Sequential side-chain replacements in a 69-residue minibinder against a bacterial HPr domain-containing protein

The target was an HPr domain-containing protein from Bacteria, with the sequence: MSQRTIIFSSPEDVLNFVRTVEKYPYDMDLESGRAVVDAKSLLGLMNLGLNKEIELKVYDENCQDLFDEISEYFAA
The starting binder, a minibinder of three helices, had the sequence: QYDIMKVVREHMRLLKDSSPSVKRAVDRSILDKYPLAKAEHGYESADALLYNVLQEVLPEVKAAKAAQQ

Structure prediction before any mutation:
């Protein structure tokens, strides 16, 4: 399992994120507090909210290709 | 002011008991319509554009919910 902290700054960020991650075969969750959402679920991600730290969990150890493409969303 | 979160929550309420394939179809409709609407209309803001796309998709969500009855 690989993990990164991400932030969405706009609804467009959420849309673009989903369009990107849906191309990859990995199972992935986003977590915010007690909420856990499939990272490929557009409406679920929009419900998590903007401008706050969200934990991305990717259930694969070899996902650098994904991380390179989504690094613009990483908090730090 | 466009209350995107209210419309998002309405979508999720209507889809609560829907199959994963129905939920994916609704997500796909939003994902496909948003860039087309952005290219065509020149909306005043991203919030306004997304609000309108979500409202446009609501009939599809309501039809999917009715089909589950």
């Amino acid at each position: 399992m690989s993990q990164r902290t991400i932030i969405f700054s706009s609804p467009e960020d959420v849309l673009n994120f989903v369009r990107t991650v849906e191309k990859y075969p990995y199972d992935m969750d986003l977590e915010s507090g007690r909420a856990v959402v499939d990272a490929k679920s557009l409406l679920g991600l929009m419900n998590l909210g903007l401008n706050k730290e969200i934990e991305l969990k990717v259930y694969d150890e070899n996902c650098q290709d994904l991380f390179d493409e989504i690094s613009e969303y990483f908090a730090a | 002011q466009y209350d995107i979160m209210k419309v998002v929550r309405e979508h999720m309420r209507l889809l609560k008991d829907s199959s994963p394939s129905v939920k994916r179809a609704v997500d796909r409709s939003i994902l496909d319509k948003y860039p087309l609407a952005k290219a065509e209309h020149g909306y005043e803001s991203a919030d306004a554009l997304l609000y309108n796309v979500l409202q446009e998709v609501l009939p599809e969500v309501k039809a999917a919910k009715a089909a589950q009855q």

In this note, structures and binding effects alike were inferred by computation, not observed in experiments. The modelled site on the target combined a greasy surface with charged residues at its edge. Its helices supplied Pro11, Glu12, Leu15, Val18, Arg19, Glu22, Leu42, Leu43, Gly44, Met46 and Asn47, and its loops supplied Lys40, Ser41 and Gly49. From helix 1 of the starting binder, Ile4 lay against target Pro11, Val8 against Met46, His11 against Leu43, and Met12 against Leu43 and Asn47. In helix 2, the side chain of Asp27 hydrogen-bonded to the target backbone at Leu42 and Leu43, Arg28 formed a salt bridge with Glu22, and Ile30 and Leu31 covered nonpolar target residues. Further along helix 2, Tyr34 hydrogen-bonded to target Glu12 and Lys38 formed a salt bridge with it. Helix 3 contributed Ala46, against Glu12, and Leu50, against Pro11 and Met46. Each round below was compared with the reference, meaning the best design up to that point.

Round 1 combined two helix 2 replacements, Asp27 to Asn and Arg28 to Lys. Binding strength for this variant was predicted to be far lower than for the reference, which was retained. Asp27 had bonded to the target backbone at Leu42 and Leu43 and packed against Leu42; Asn27 bonded at Lys40 and Leu42 instead and lost the packing. Lys28 made no steady contact in place of the Arg28 salt bridge with target Glu22. The loss of charged interactions probably mattered, but the two effects could not be separated.

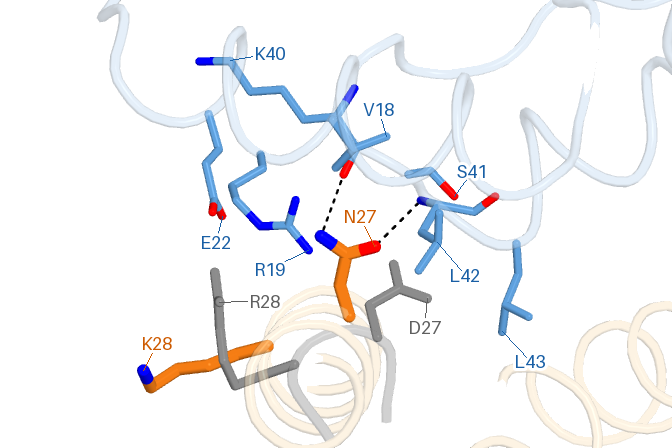
Close-up of Asp27 to Asn and Arg28 to Lys, with the old side chains in gray, the new ones in orange and target residues Val18, Arg19, Glu22, Lys40, Ser41, Leu42 and Leu43 in blue. These views use one predicted model apiece and draw its polar contacts as dashes; a bond that most other predictions lack is treated as absent in the text.

Round 2 tested His11 to Leu in helix 1. Against the target, this replacement made for a better predicted binder, and it was carried forward into the reference. His11 had packed against target Leu43, and Leu11 occupied the same place. The contact list was therefore unchanged, but a nonpolar side chain is likely to suit a leucine neighbor better than a polar imidazole does.

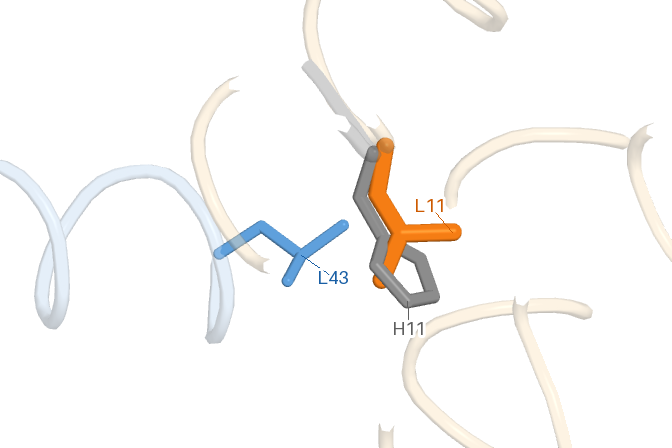
Close-up of His11 to Leu beside target Leu43.

Round 3 tested Lys16 to Arg, also in helix 1. Predicted effect on affinity: none expected, and the reference stayed as it was. Neither Lys16 nor Arg16 held a steady contact with the target, and both are positively charged, so a neutral result was consistent with the model.

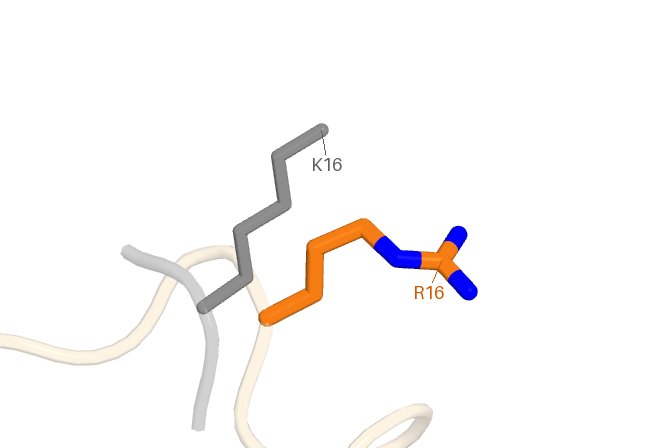
Close-up of Lys16 to Arg, where no target residue is close enough to be drawn.

Round 4 tested Asp47 to Thr in helix 3. With Thr47 in place, the binder was predicted to match the reference, which was kept. Asp47 had only grazed target Pro11, and Thr47 did the same. The exchange of a charged side chain for a neutral one probably counted for little because the contact was so slight.

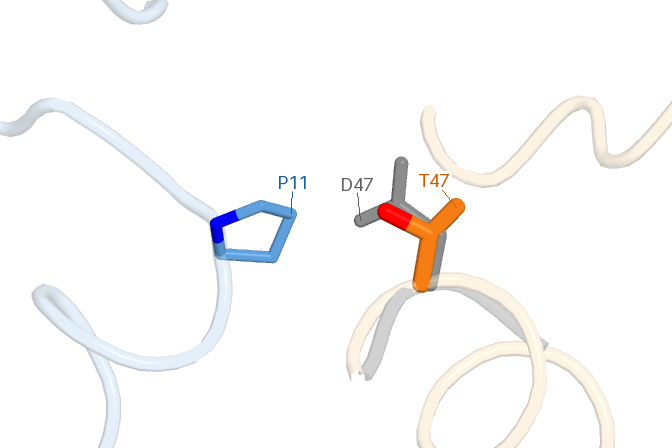
Close-up of Asp47 to Thr near target Pro11.

Round 5 placed a long, charged side chain in helix 3 through Ala46 to Arg. The interaction modelled for this variant lost strength against the reference, so Ala46 was retained. Ala46 had rested against target Glu12; Arg46 kept that contact and added a salt bridge to the same residue. Elsewhere, binder Met5 lost its packing against target Asn47. The added charge pairing evidently did not compensate in the prediction, possibly because the larger side chain was harder to accommodate than alanine.

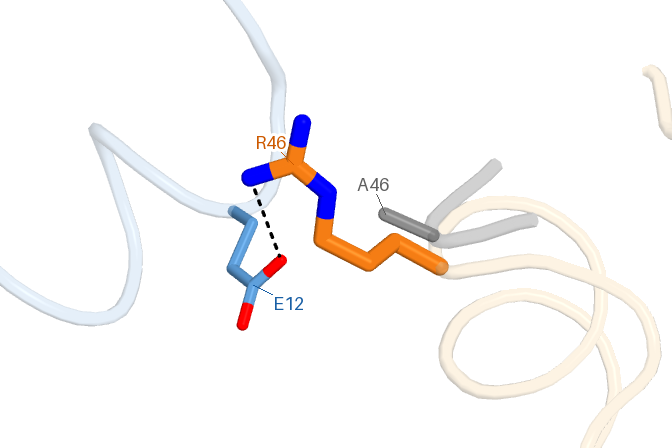
Close-up of Ala46 to Arg beside target Glu12.

Round 6 joined Tyr34 to Phe in helix 2 with Leu50 to Ile in helix 3. Binding strength for the double variant was predicted to be lower than for the reference, and neither replacement was kept. Phe34 still packed against target Glu12 and Leu15 but lacked the hydroxyl group, and the hydrogen bond to Glu12 was gone. Ile50 kept Pro11, gave up Met46 and touched Glu12. The missing hydrogen bond is a plausible cause, though the pair left the individual contributions unresolved.

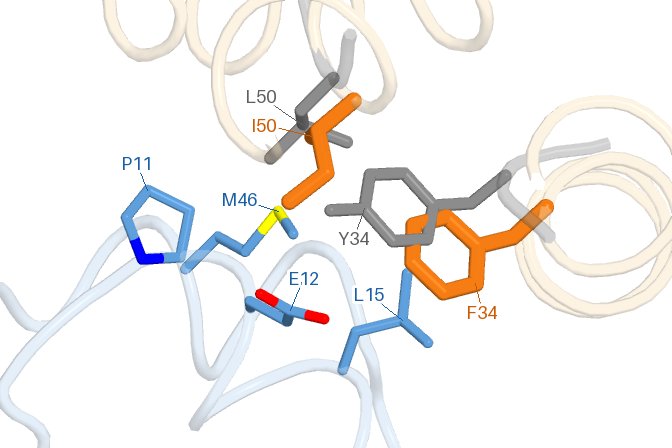
Close-up of Tyr34 to Phe and Leu50 to Ile, with target residues Pro11, Glu12, Leu15 and Met46.

Round 7 reversed a charge in helix 1 with Arg9 to Glu. Against the target, this replacement made for a worse predicted binder, and Arg9 remained in the reference. Both side chains only skimmed target Asn47, while the nearby binder residue Met5 lost its packing on that same asparagine. A negative charge may be unfavorable here, but the direct contacts of residue 9 did not establish why.

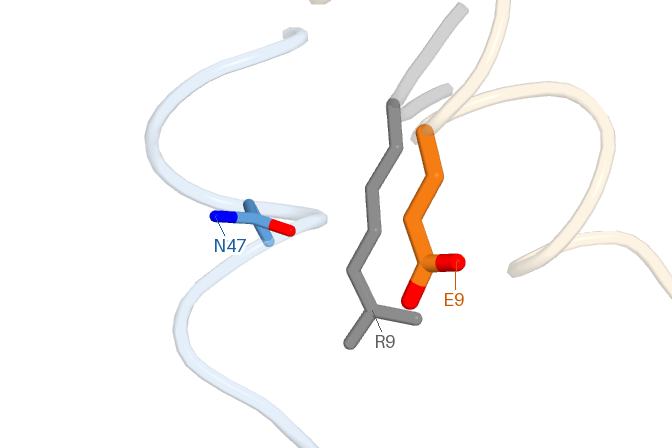
Close-up of Arg9 to Glu near target Asn47.

Round 8 combined Met12 to Phe in helix 1 with Lys38 to Gln in helix 2. Predicted effect on affinity: detrimental, and the reference was unchanged. Met12 had packed against target Leu43 and Asn47, whereas Phe12 packed against Gly44 and Asn47. Gln38 merely brushed Glu12, where Lys38 had formed a salt bridge. Met5 also lost contact with Met46 and Asn47, and Val8 with Leu43. The rigid aromatic ring may have fitted less well than methionine, and the neutral Gln38 could not replace the charge pairing; their shares remained unknown.

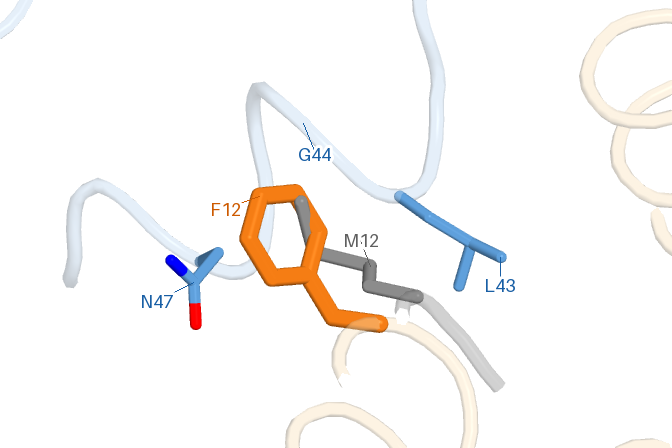
Close-up of Met12 to Phe, with target residues Leu43, Gly44 and Asn47.

Round 9 paired Pro35 to Glu in helix 2 with Leu50 to Ile in helix 3. With both in place, the binder was predicted to outbind the reference, and both were carried forward. Pro35 had barely met target Arg19; Glu35 packed against it and formed a salt bridge. Ile50 retained Pro11 and exchanged Met46 for Glu12 and Leu15. The backbone hydrogen bond from binder Leu31 to Arg19 disappeared. Opposite charges at Glu35 and Arg19 offer a likely reason for the gain, although the contribution of Ile50 was not isolated.

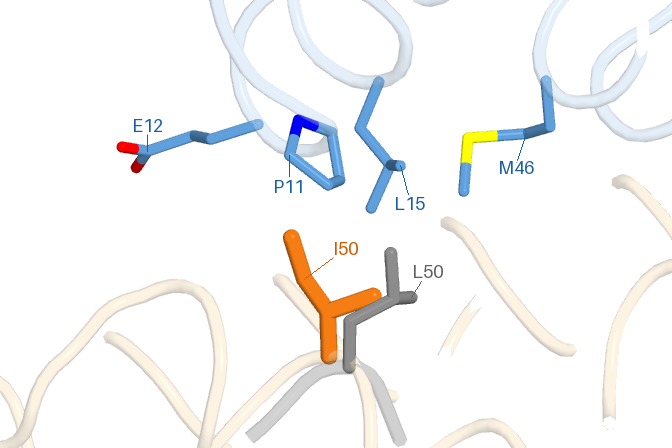
Close-up of Leu50 to Ile, with target residues Pro11, Glu12, Leu15 and Met46.

Round 10 combined Arg9 to Gln in helix 1 with Pro59 to Val in helix 3. The interaction modelled for this variant gained strength over the reference, and both replacements were carried forward. Gln9 hydrogen-bonded to target Asn47, which Arg9 had only grazed, and binder Val8 also gained packing on Asn47. Residue 59 had no steady target contact before or after. The new polar interaction may have helped, but an effect of Val59 could not be excluded.

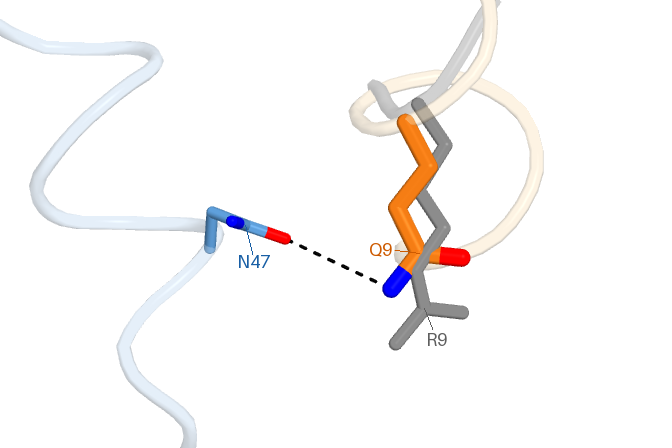
Close-up of Arg9 to Gln beside target Asn47.

Round 11 combined Lys38 to Asp in helix 2 with Asp47 to Glu in helix 3. Binding strength for this variant was predicted to be lower than for the reference, which was retained. In that reference Lys38 only grazed target Glu12; Asp38 instead grazed Arg19. Glu47 lost the slight contact of Asp47 with Pro11. Leu31 exchanged Leu15 for Val18, Tyr34 exchanged packing on Glu12 for Arg19, and the Gln9 bond to Asn47 was lost. These shifts accompanied the decline but did not show which replacement caused it.

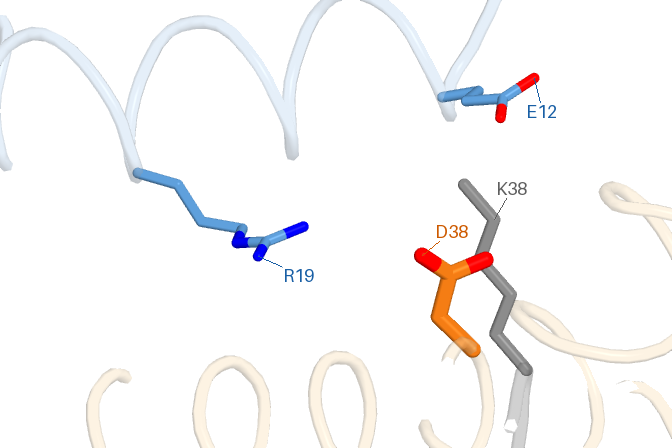
Close-up of Lys38 to Asp, with target residues Glu12 and Arg19.

Round 12 tested Asp27 to Ser in helix 2 together with Ile50 to Leu in helix 3. Against the target, the pair made for a far worse predicted binder, so Asp27 and Ile50 stayed. Ser27 still packed against Leu42 and bonded to its backbone, but lost the bond at Leu43. Leu50 kept only Leu15, losing Pro11 and Glu12. Met5 and Val8 lost packing on Asn47, and Gln9 its hydrogen bond there. Serine is shorter than aspartate and uncharged, which may explain part of the decline; the reversal at residue 50 was not tested separately.

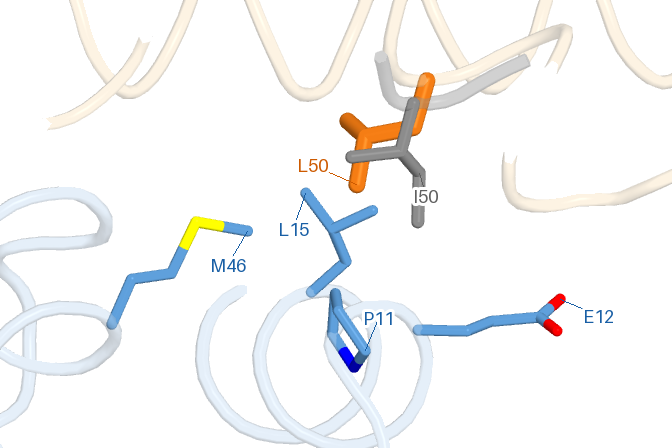
Close-up of Ile50 to Leu, with target residues Pro11, Glu12, Leu15 and Met46.

Round 13 tested Leu54 to His in helix 3. Predicted effect on affinity: detrimental, and Leu54 was kept. Leu54 had lightly touched target Met46, and His54 lightly touched both Leu43 and Met46. A polar side chain is probably less suitable beside these nonpolar residues. The model also brought binder Lys38 near target Arg19, placing like charges close together.

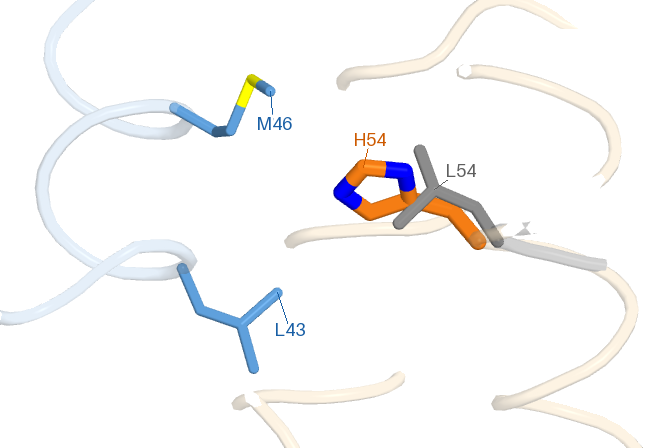
Close-up of Leu54 to His, with target residues Leu43 and Met46.

Round 14 tested Met5 to Gln in helix 1. With Gln5 in place, the binder was predicted to match the reference, which remained unchanged. Met5 had packed against target Asn47, whereas Gln5 only skimmed it, and the neighboring Gln9 lost its hydrogen bond to the same residue. The contacts alone would have suggested a decline, and they did not explain the level result.

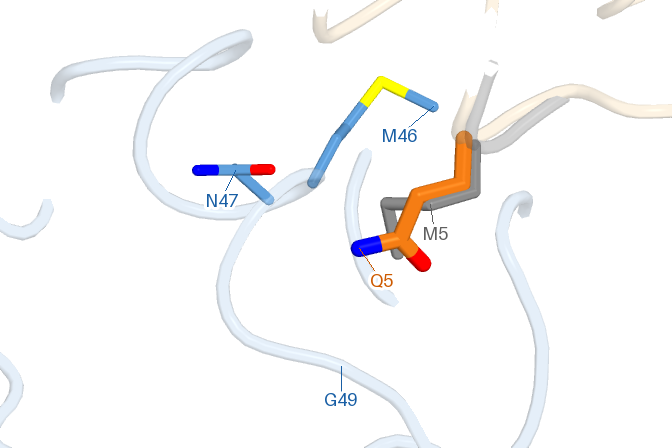
Close-up of Met5 to Gln, with target residues Met46, Asn47 and Gly49.

Round 15 returned to Asp27 to Asn and Arg28 to Lys, now in the updated reference. The interaction modelled for this variant lost a great deal of strength against the reference, and neither replacement was kept. Asn27 still packed against target Leu42 but made no hydrogen bond to the backbone at Leu42 or Leu43. Lys28 again had no steady contact in place of the salt bridge with Glu22, and Val8 lost Asn47. As before, the loss of charged interactions was the likeliest reason, with the pair still unseparated.

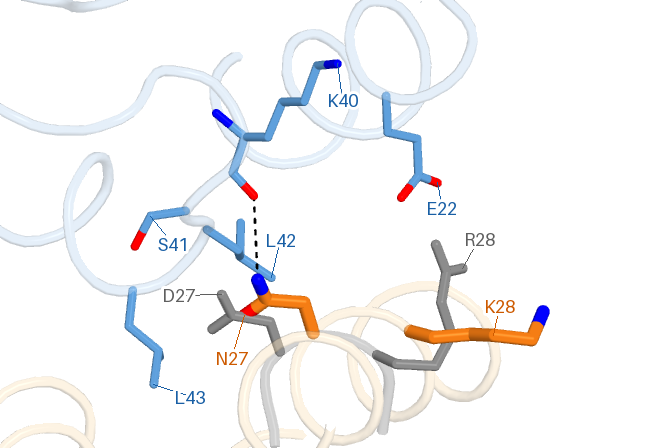
Close-up of Asp27 to Asn and Arg28 to Lys in the updated reference, with target residues Glu22, Lys40, Ser41, Leu42 and Leu43.

Round 16 combined Lys38 to Met in helix 2 with Ala46 to Glu in helix 3. Binding strength for this variant was predicted to be lower than for the reference, and both original residues stayed. Met38 lost the slight contact of Lys38 with target Glu12. Glu46 still packed against Glu12, but with like charges close together, a probable source of repulsion. Leu31 lost Leu15 and Arg19 while gaining Val18, Tyr34 gained Arg19, and Gln9 lost its bond to Asn47. The share due to Met38 was unclear.

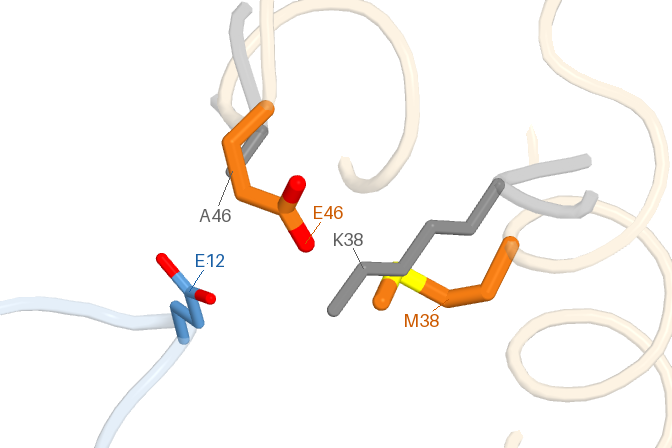
Close-up of Lys38 to Met and Ala46 to Glu, with target residue Glu12.

Round 17 combined Met12 to Phe in helix 1 with Glu35 to Leu in helix 2. Against the target, the pair made for a worse predicted binder, and the reference was retained. Phe12 kept Asn47 but lost Leu43. Leu35 still packed against Arg19 but, being uncharged, could not maintain the salt bridge. Met5 lost Asn47, Val8 lost Leu43, and Gln9 lost its hydrogen bond. The missing charge pairing probably contributed, though Phe12 may have done so as well.

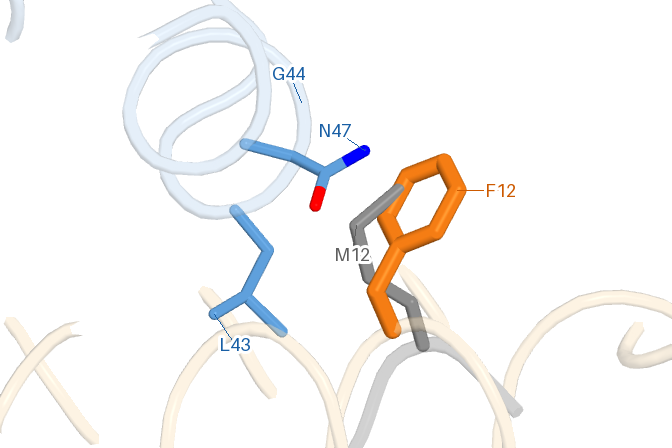
Close-up of Met12 to Phe in the updated reference, with target residues Leu43, Gly44 and Asn47.

Round 18 tested Ile30 to Trp in helix 2. Predicted effect on affinity: strongly detrimental, and Ile30 was retained. Ile30 had packed against target Leu42 and Leu43; Trp30 kept both and added Met46. Other contacts were lost, however: Val8 with Leu43, Leu31 with Leu15, and the Gln9 hydrogen bond with Asn47. Lys38 also came close to the like-charged Arg19. The much larger tryptophan probably disturbed the surrounding fit by more than its extra contact returned.

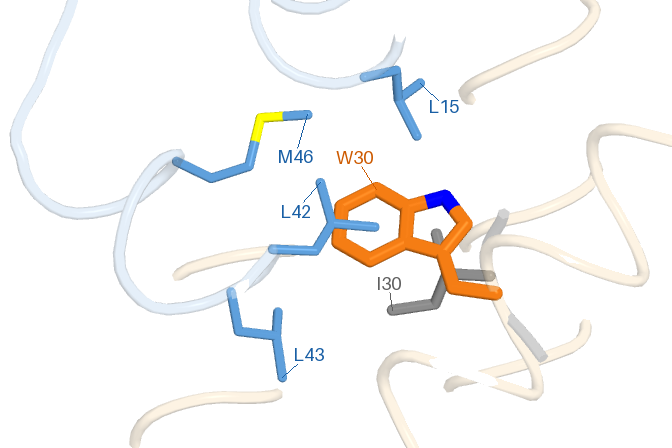
Close-up of Ile30 to Trp, with target residues Leu15, Leu42, Leu43 and Met46.

The best design overall was the reference established in round 10. It carried His11 to Leu, Pro35 to Glu, Leu50 to Ile, Arg9 to Gln and Pro59 to Val, and its predicted binding was far stronger than that of the starting binder. Its sequence was: QYDIMKVVQELMRLLKDSSPSVKRAVDRSILDKYELAKAEHGYESADALIYNVLQEVLVEVKAAKAAQQ

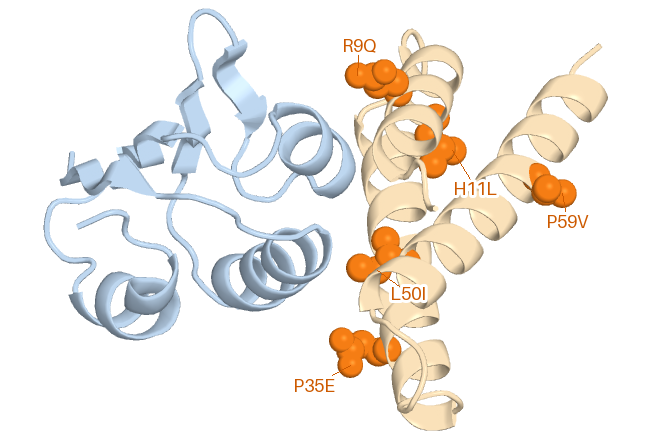
The whole final complex, with the target in pale blue, the binder in pale orange and the side chains that differ from the start shown as orange spheres.

Taken together, the predictions favored a binder that covered the nonpolar center of this target and matched the charges around it. Facing Leu42 and Leu43, they favored leucine at binder position 11 and isoleucine at 30, where tryptophan was strongly disfavored. Methionine at 12 appeared preferable to phenylalanine, although phenylalanine was tried only alongside other replacements. Leu54 was preferred to histidine despite its light contact.

Among the polar positions, Asp27 and Arg28 deserve the most caution. Every variant that altered Asp27 was predicted to be far worse, which favors keeping an acidic side chain able to bond to the target backbone at Leu42 and Leu43. Arg28, facing Glu22, was only ever changed together with Asp27, so its own weight is uncertain. Glutamate at 35 suited target Arg19, and Tyr34 offered a hydrogen bond to Glu12, but both inferences rest on paired replacements. Replacements of Lys38 were also always paired and always unfavorable, so retaining lysine is the cautious choice.

Beside Glu12, a small alanine at 46 was favored over arginine, and over glutamate in a paired test. Isoleucine at 50 belonged to the best design, but its paired results were mixed. Near Asn47, glutamate at position 9 was unfavorable, while glutamine appeared in an improved pair; glutamine at 5 was neutral. Positions 16 and 47 tolerated the single replacements tried. The predictions therefore advise against removing the charge at Asp27, placing acidic groups next to Glu12, or forcing bulky side chains into a surface already well covered.